# Mutating a minibinder against Darcynin 1

The target is Darcynin 1 from Pseudomonadota, possibly a single domain of it: MSQRHTFFMMLRSAADWLKLGRAERQRFLAEQVRPVFARYPAVTMRFYDAEAFSGRCTDIAVFETTDLKAYTFLIDGLRDTPFFSHPYFEVLDIVPAVEEGYVAYDRAHGVSADGAGGD

The starting binder is: GDDDREELSELLDALLDSESAEELEEAYKDLKKYYKRILKRQKKELGDTKKGKWWARFKQWLLKAFENYYLFQMALFEAAS

Folding the sequences together gives this model.
């Protein structure tokens, strides 16, 4: 039973990140961040530039995987890079979600052909 | 360390491979004990430094994610039972 898990990570870019030039940011991501993702290919991430609403967040990172163990170790790896440890980005919140949870819920409830699955 | 990582891997396998509400609840309790111990050790090693507080927050967010997984999966087990 493979469930797709999504984690919406709300971020605020730190002043030190804003001071970097574009080339320096690109080099940092390629050398320090991308290798962590390469170790955990079961996790994809999309990064969204978000204008702060009432100054809350500057960016949203959306992680998706069917492998929560890979997600856990990916996050631990990223935490050890300057992305989070300097930090270049501060985590404001992480919202875990299950894609189309209705499908899994409906399948579990609507496919009870046996009727003997009581407590 | 490497021992901590292997222990976490085994705990996560137990959680994610659970086949019943009882197995899920036990695995989740064990995972909570693990993170509680790790957070206590981290506080001892790093104290109240900014780095220590920051990493404690990360571990708490991971534990919150697993709590949400536990609650969602428990609801599925209860529906299938």
């Amino acid at each position: 039973m493979s469930q797709r898990h999504t984690f919406f990570m709300m971020l605020r870019s730190a002043a030190d990140w804003l001071k970097l030039g574009r080339a320096e940011r690109q080099r940092f991501l390629a050398e320090q961040v991308r290798p962590v993702f390469a170790r955990y290919p079961a996790v994809t991430m999309r990064f969204y530039d978000a204008e702060a609403f009432s100054g809350r967040c500057t960016d949203i990172a959306v992680f998706e995987t069917t492998d929560l163990k890979a997600y856990t170790f990916l996050i631990d790896g990223l935490r050890d890079t300057p992305f989070f440890s300097h930090p270049y980005f501060e985590v404001l919140d992480i919202v875990p979600a299950v894609e189309e949870g209705y499908v899994a819920y409906d399948r579990a409830h609507g496919v009870s052909a046996d009727g003997a699955g009581g407590d | 360390g490497d021992d901590d990582r292997e222990e976490l891997s085994e705990l996560l396998d137990a959680l994610l491979d659970s086949e019943s509400a009882e197995e899920l609840e036990e695995a989740y309790k064990d995972l909570k004990k693990y993170y509680k111990r790790i957070l206590k050790r981290q506080k001892k090693e790093l104290g109240d430094t900014k780095k220590g507080k920051w990493w404690a927050r990360f571990k708490q967010w991971l534990l919150k994610a697993f709590e949400n997984y536990y609650l969602f999966q428990m609801a599925l087990f209860e529906a299938a039972s």

All structures and binding outcomes here are computed predictions, not measurements.

Variant 1. L12E puts a charge in the binder's first helix, where Leu12 rests against target Lys69 and Thr72. The mutation is predicted to be deleterious. No reliable binding arrangement emerges, so the new contacts are unknown, but glutamate is probably a poor substitute for leucine's nonpolar surface.

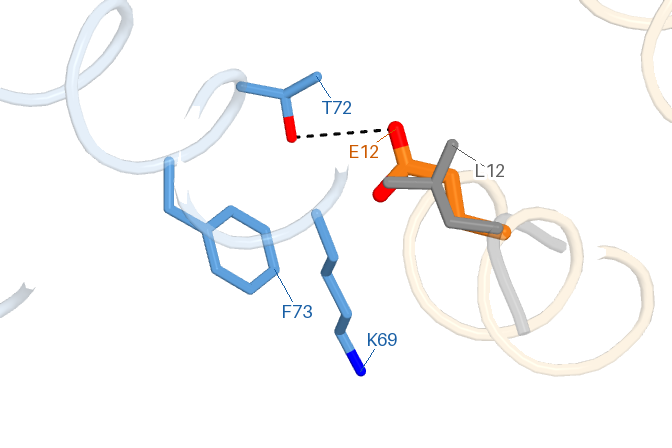
L12E beside target Lys69, Thr72 and Phe73, with the old side chain gray, the new one orange and target residues blue. Here and below, any dashes link polar atoms that lie close in one sampled model; the text goes by what most predictions agree on, which may be fewer bonds.

Variant 2. L8F, Y35E and A80L alter all three helices. Binder Leu8 lies against target Phe73, while binder Tyr35 and Ala80 graze target Thr72 and Ala108, respectively. The variant is a poorer predicted binder than the incumbent, still the starting design. Its placement is uncertain, and the effects of added bulk and added charge cannot be separated.

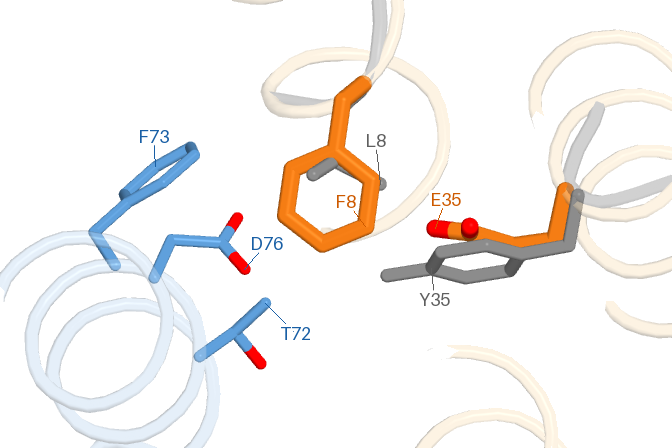
L8F and Y35E laid onto the earlier design's pose, near target Thr72, Phe73 and Asp76.

Variant 3. L8N makes the neighbor of target Phe73 polar, and F66Y adds a hydroxyl to a third-helix ring that contacts target Leu68 and Thr72. The pair is predicted to be neutral and is not kept. Binder Asn8 only brushes the target, but binder Tyr66 hydrogen-bonds to target Thr72, which binder Leu62 now also touches. Gains may offset losses.

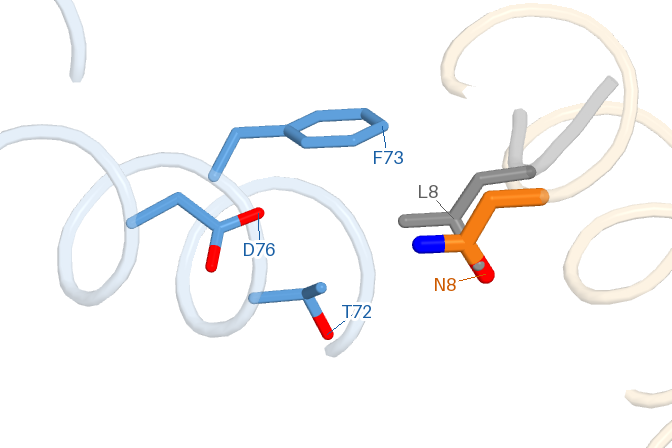
L8N with target Thr72, Phe73 and Asp76.

Variant 4. L12Y places an aromatic ring where binder Leu12 meets target Lys69 and Thr72. The calculation disfavors it and yields no dependable complex. Since glutamate also fares poorly here, the site seems to suit leucine's combination of moderate size and nonpolar character.

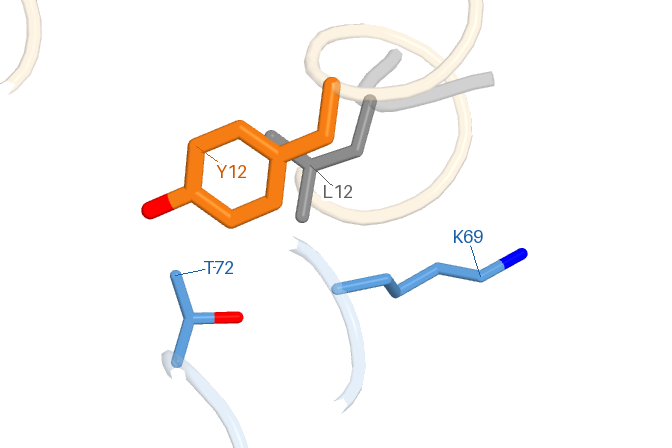
L12Y with target Lys69 and Thr72.

Variant 5. F58Y and A75S each add a hydroxyl to the third helix. Binder Phe58 sits among target Ile75, Phe84 and Val91, and binder Ala75 skims target His109. Predicted binding is about unchanged, so the incumbent stays. The tyrosine contacts target Ile75 and Ile94, and the serine grazes target Tyr105. The ring may simply trade some hydrophobic partners for another.

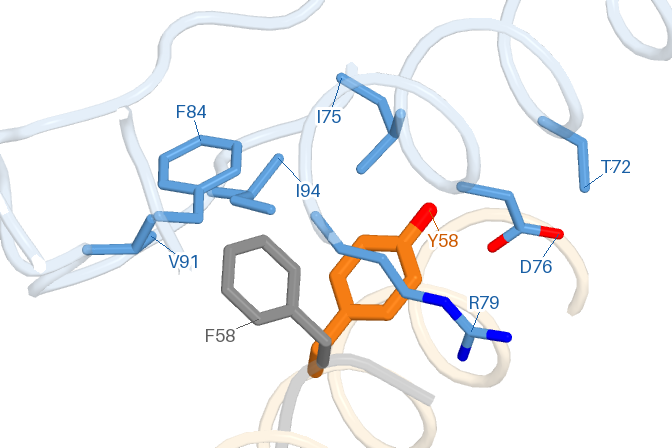
F58Y among target residues including Ile75, Phe84, Val91 and Ile94.

Variant 6. L8M, L12H and F66M replace three binder residues that together cover target Leu68, Lys69, Thr72 and Phe73. The predicted effect is negative, and the binder cannot be placed with confidence. Losing binder Leu12 is a plausible cause, given variants 1 and 4, although either methionine could contribute.

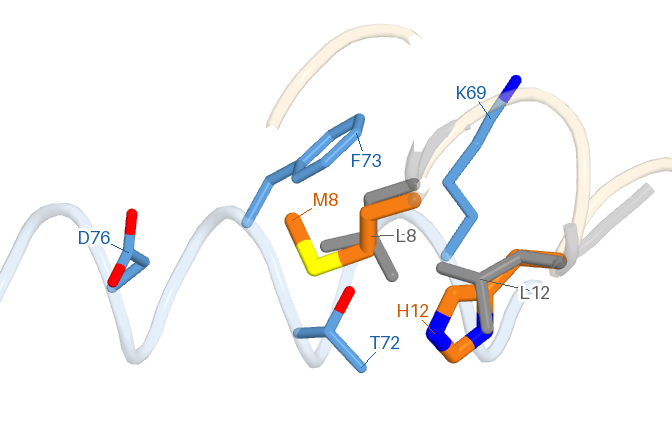
L12H and L8M with target Lys69, Thr72, Phe73 and Asp76.

Variant 7. F72Q exchanges a ring for a polar amide in the third helix, where binder Phe72 touches target Gln3, Val98 and Gly101. It is predicted to boost binding greatly, and the variant becomes the incumbent. Of those partners, the glutamine keeps only Val98. Elsewhere, binder Trp54 and Leu62 gain contacts with target Pro87 and Thr72, respectively, while binder Ala65 loses target Pro96. Removing the rigid ring may let the whole helix settle more favorably.

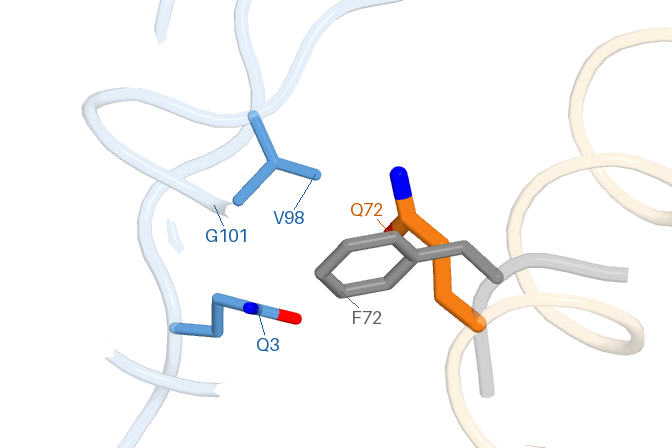
F72Q with target Gln3, Val98 and Gly101.

Variant 8. L8T, F66T and A79L are added to the new incumbent. Binder Leu8 contacts target Phe73, binder Phe66 meets target Leu68 and Thr72, and binder Ala79 nestles against target Ala108 and His109. This is a far poorer predicted binder, with no trustworthy geometry to inspect. Threonine offers less nonpolar surface and suits helices less well, and the new leucine may crowd its site, but no single cause is isolated.

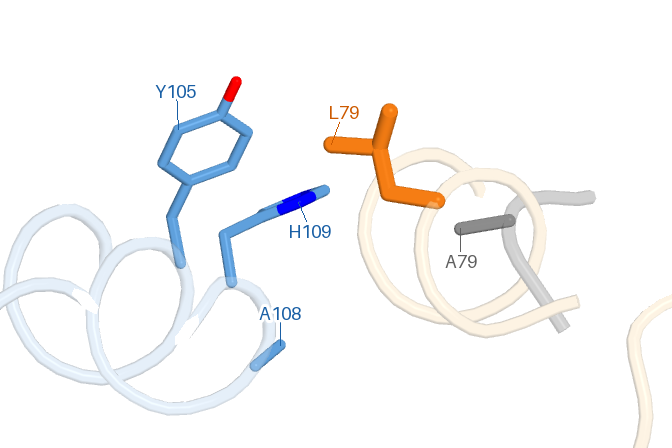
A79L with target Tyr105, Ala108 and His109.

Variant 9. L76E puts an acid in place of binder Leu76, which lightly touches target Ala104, Tyr105 and Ala108. The predicted effect is neutral, and the mutation is dropped. The glutamate has no lasting target contact, suggesting a peripheral position. Binder Trp54 leaves target Pro87 and hydrogen-bonds to the backbone of target Phe84, while binder Arg57 and Trp61 bond to the target's Leu92 backbone and Asp93, respectively. Extra hydrogen bonds thus need not improve a prediction.

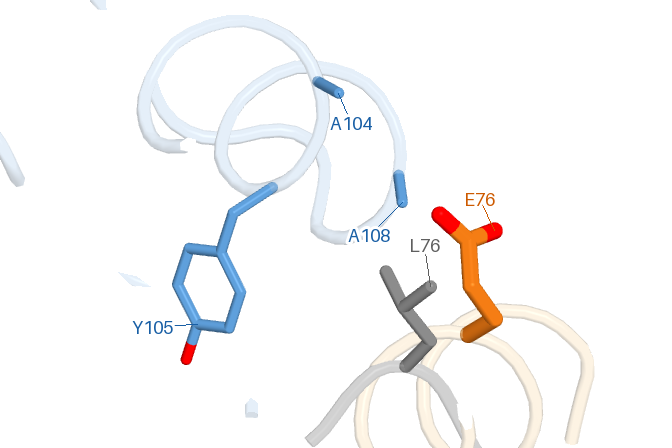
L76E with target Ala104, Tyr105 and Ala108.

Variant 10. R5W, L8R and S9E remodel the first helix. Binder Arg5 and Leu8 both lean on target Phe73, with the arginine also hydrogen-bonding to target Tyr40, and binder Ser9 bonds to target Lys69. The combination is strongly disfavored by the calculation. Without a credible complex, contacts cannot explain why, though losing the arginine's hydrogen bond or putting a charge at position 8 could matter.

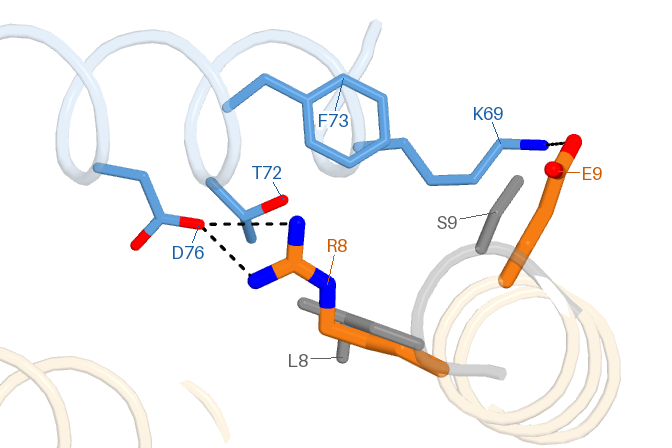
L8R and S9E with target Lys69, Thr72, Phe73 and Asp76.

Variant 11. R5L, F58K and F66W come together. Binder Arg5 engages target Tyr40 and Phe73; binder Phe58 sits among target Ile75, Arg79, Phe84 and Val91; and binder Phe66 meets target Leu68 and Thr72. The set is predicted to diminish binding. On the target, the leucine keeps Phe73 but lacks the Tyr40 bond, the lysine gives up Phe84 and Val91, and the tryptophan touches Leu68 and Lys69 while hydrogen-bonding to Thr72. Binder Leu16, Trp54 and Asn68 also lose contacts. A positive charge in a hydrophobic patch beside target Arg79 is one likely cost.

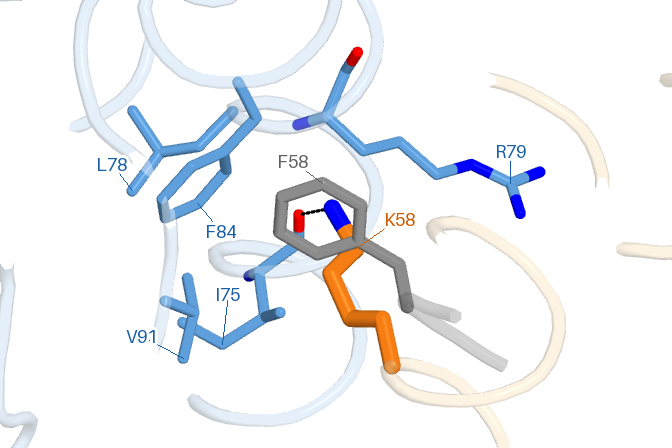
F58K with target Ile75, Leu78, Arg79, Phe84 and Val91.

Variant 12. F58Y, F66M and A79S change third-helix residues that touch the target around Phe84, Leu68 and Ala108, respectively. They are predicted to be highly deleterious, and the binding mode is unresolved. F58Y is tolerated in variant 5, on an earlier incumbent, so suspicion falls more on the other two mutations.

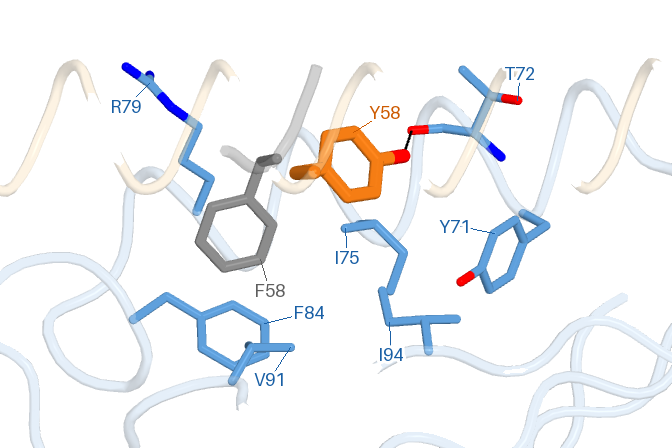
F58Y among target residues including Tyr71, Ile75, Phe84 and Val91.

Variant 13. A79M lengthens the small binder side chain that lies against target Ala108 and His109. Predicted binding diminishes sharply, and no convincing placement is found. This time the loss belongs to a single mutation. Crowding is plausible, but leucine and even the small, polar serine also appear in strongly disfavored variants, so the position may prefer a residue that is both small and nonpolar.

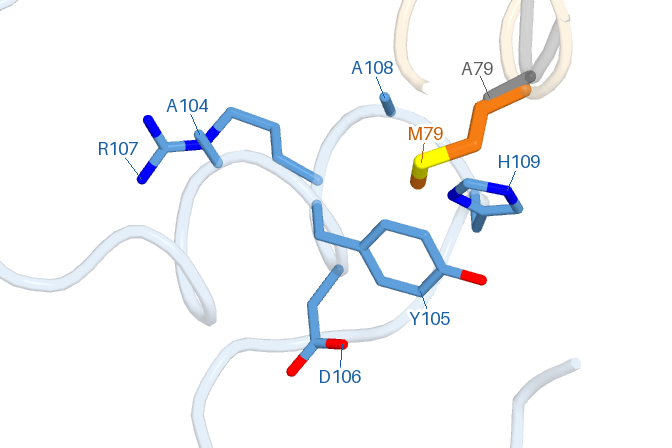
A79M laid onto the earlier design's pose, with target Ala104 through His109.

Variant 14. K64Q and N68L alter the middle of the third helix. Binder Lys64 has no consistent target partner, and binder Asn68 touches target Pro96. The pair is predicted to be beneficial and joins F72Q in the incumbent. Binder Leu68 spreads across target Pro96, Ala97 and Val98, while binder Gln64 grazes target Ile94 and Pro96. Binder Trp54 and Trp61 shift their contacts as in the neutral variant 9, which makes the added hydrophobic contact the likelier explanation, although neither mutation is tested alone.

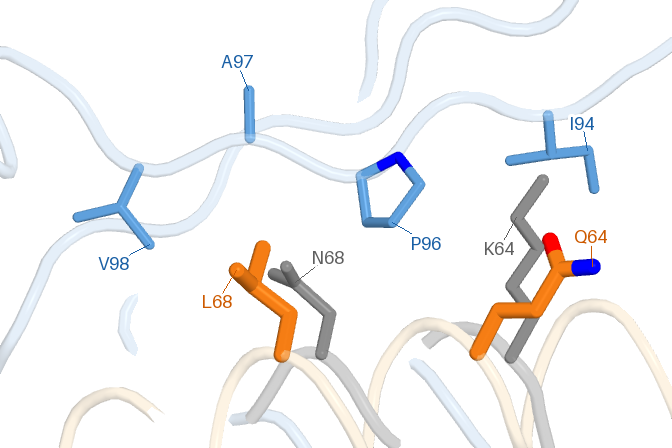
N68L and K64Q with target Ile94, Pro96, Ala97 and Val98.

Variant 15. A21E adds a charge to the second helix, where binder Ala21 makes no persistent contact with the target. The calculation is essentially indifferent, and the incumbent stands. The glutamate finds no partner either, presumably because it lies away from the interface.

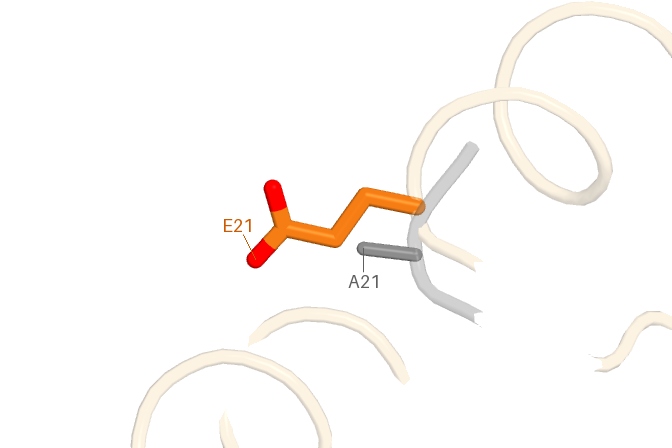
A21E, with no target residue close enough to be drawn.

Variant 16. S9E, W54I and W55F span two helices. Binder Ser9 hydrogen-bonds to target Lys69 and touches target Phe73. Binder Trp54 bonds to the target's Phe84 backbone and contacts its Glu90 and Val91, while binder Trp55 lies against target Arg79. The variant is a better predicted binder and becomes the incumbent. The glutamate forms a salt bridge with target Lys69 and keeps target Phe73, the phenylalanine retains target Arg79, and the isoleucine only skims target Phe84 and Ser85. Binder Phe66 also regains contact with target Leu68. The charge pair may outweigh the lost tryptophan contacts, but credit cannot be assigned, and S9E also occurs in the disfavored variant 10.

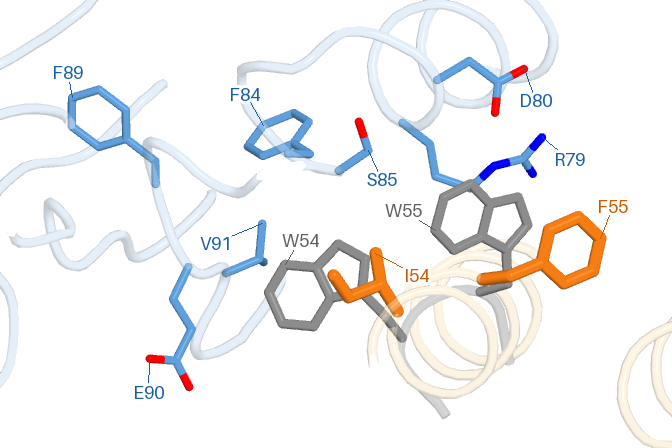
W54I and W55F near target residues including Arg79, Phe84, Ser85, Glu90 and Val91.

The best design is variant 16, a far better predicted binder than the start, with a confidently modeled interface. It carries S9E, W54I, W55F, K64Q, N68L and F72Q: GDDDREELEELLDALLDSESAEELEEAYKDLKKYYKRILKRQKKELGDTKKGKIFARFKQWLLQAFELYYLQQMALFEAAS

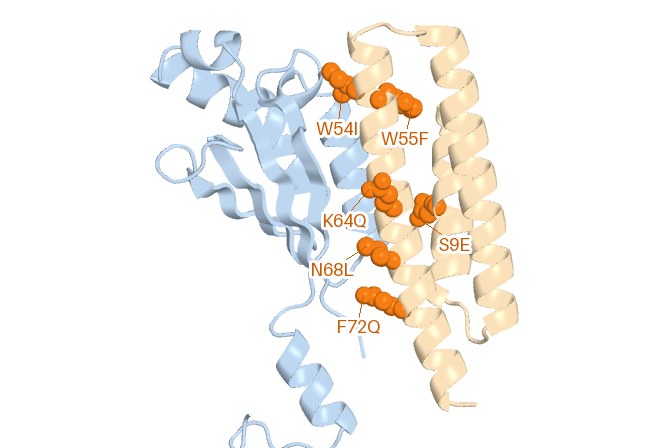
The final complex, with the target pale blue, the binder pale orange and side chains that differ from the start as orange spheres.

The predictions favor a largely hydrophobic face on the binder's third helix. In the best design, binder Phe58 and Leu62 cover the patch around target Ile75, binder Trp61 lies along the target strand from Val91 to Ile94, and binder Ala65 meets target Phe7. Binder Phe66 and Tyr69 both contact target Leu68. Variants with tyrosine at binder position 58 or 66 can be neutral, whereas those losing either ring are disfavored, always alongside other mutations. The clearest single gain is glutamine over phenylalanine at binder position 72, and leucine at 68 paired with glutamine at 64 adds to it.

On the first helix, the favored design keeps Leu12 against target Lys69 and Thr72, offers that lysine the acids Glu9 and Asp13, and retains Arg5 beside target Tyr40 and Phe73. The predictions argue against a charged or bulky aromatic residue at binder position 12 and, less directly, a positive charge at 58. They also favor leaving binder Ala79 alone, even though it is not among the final design's main contacts.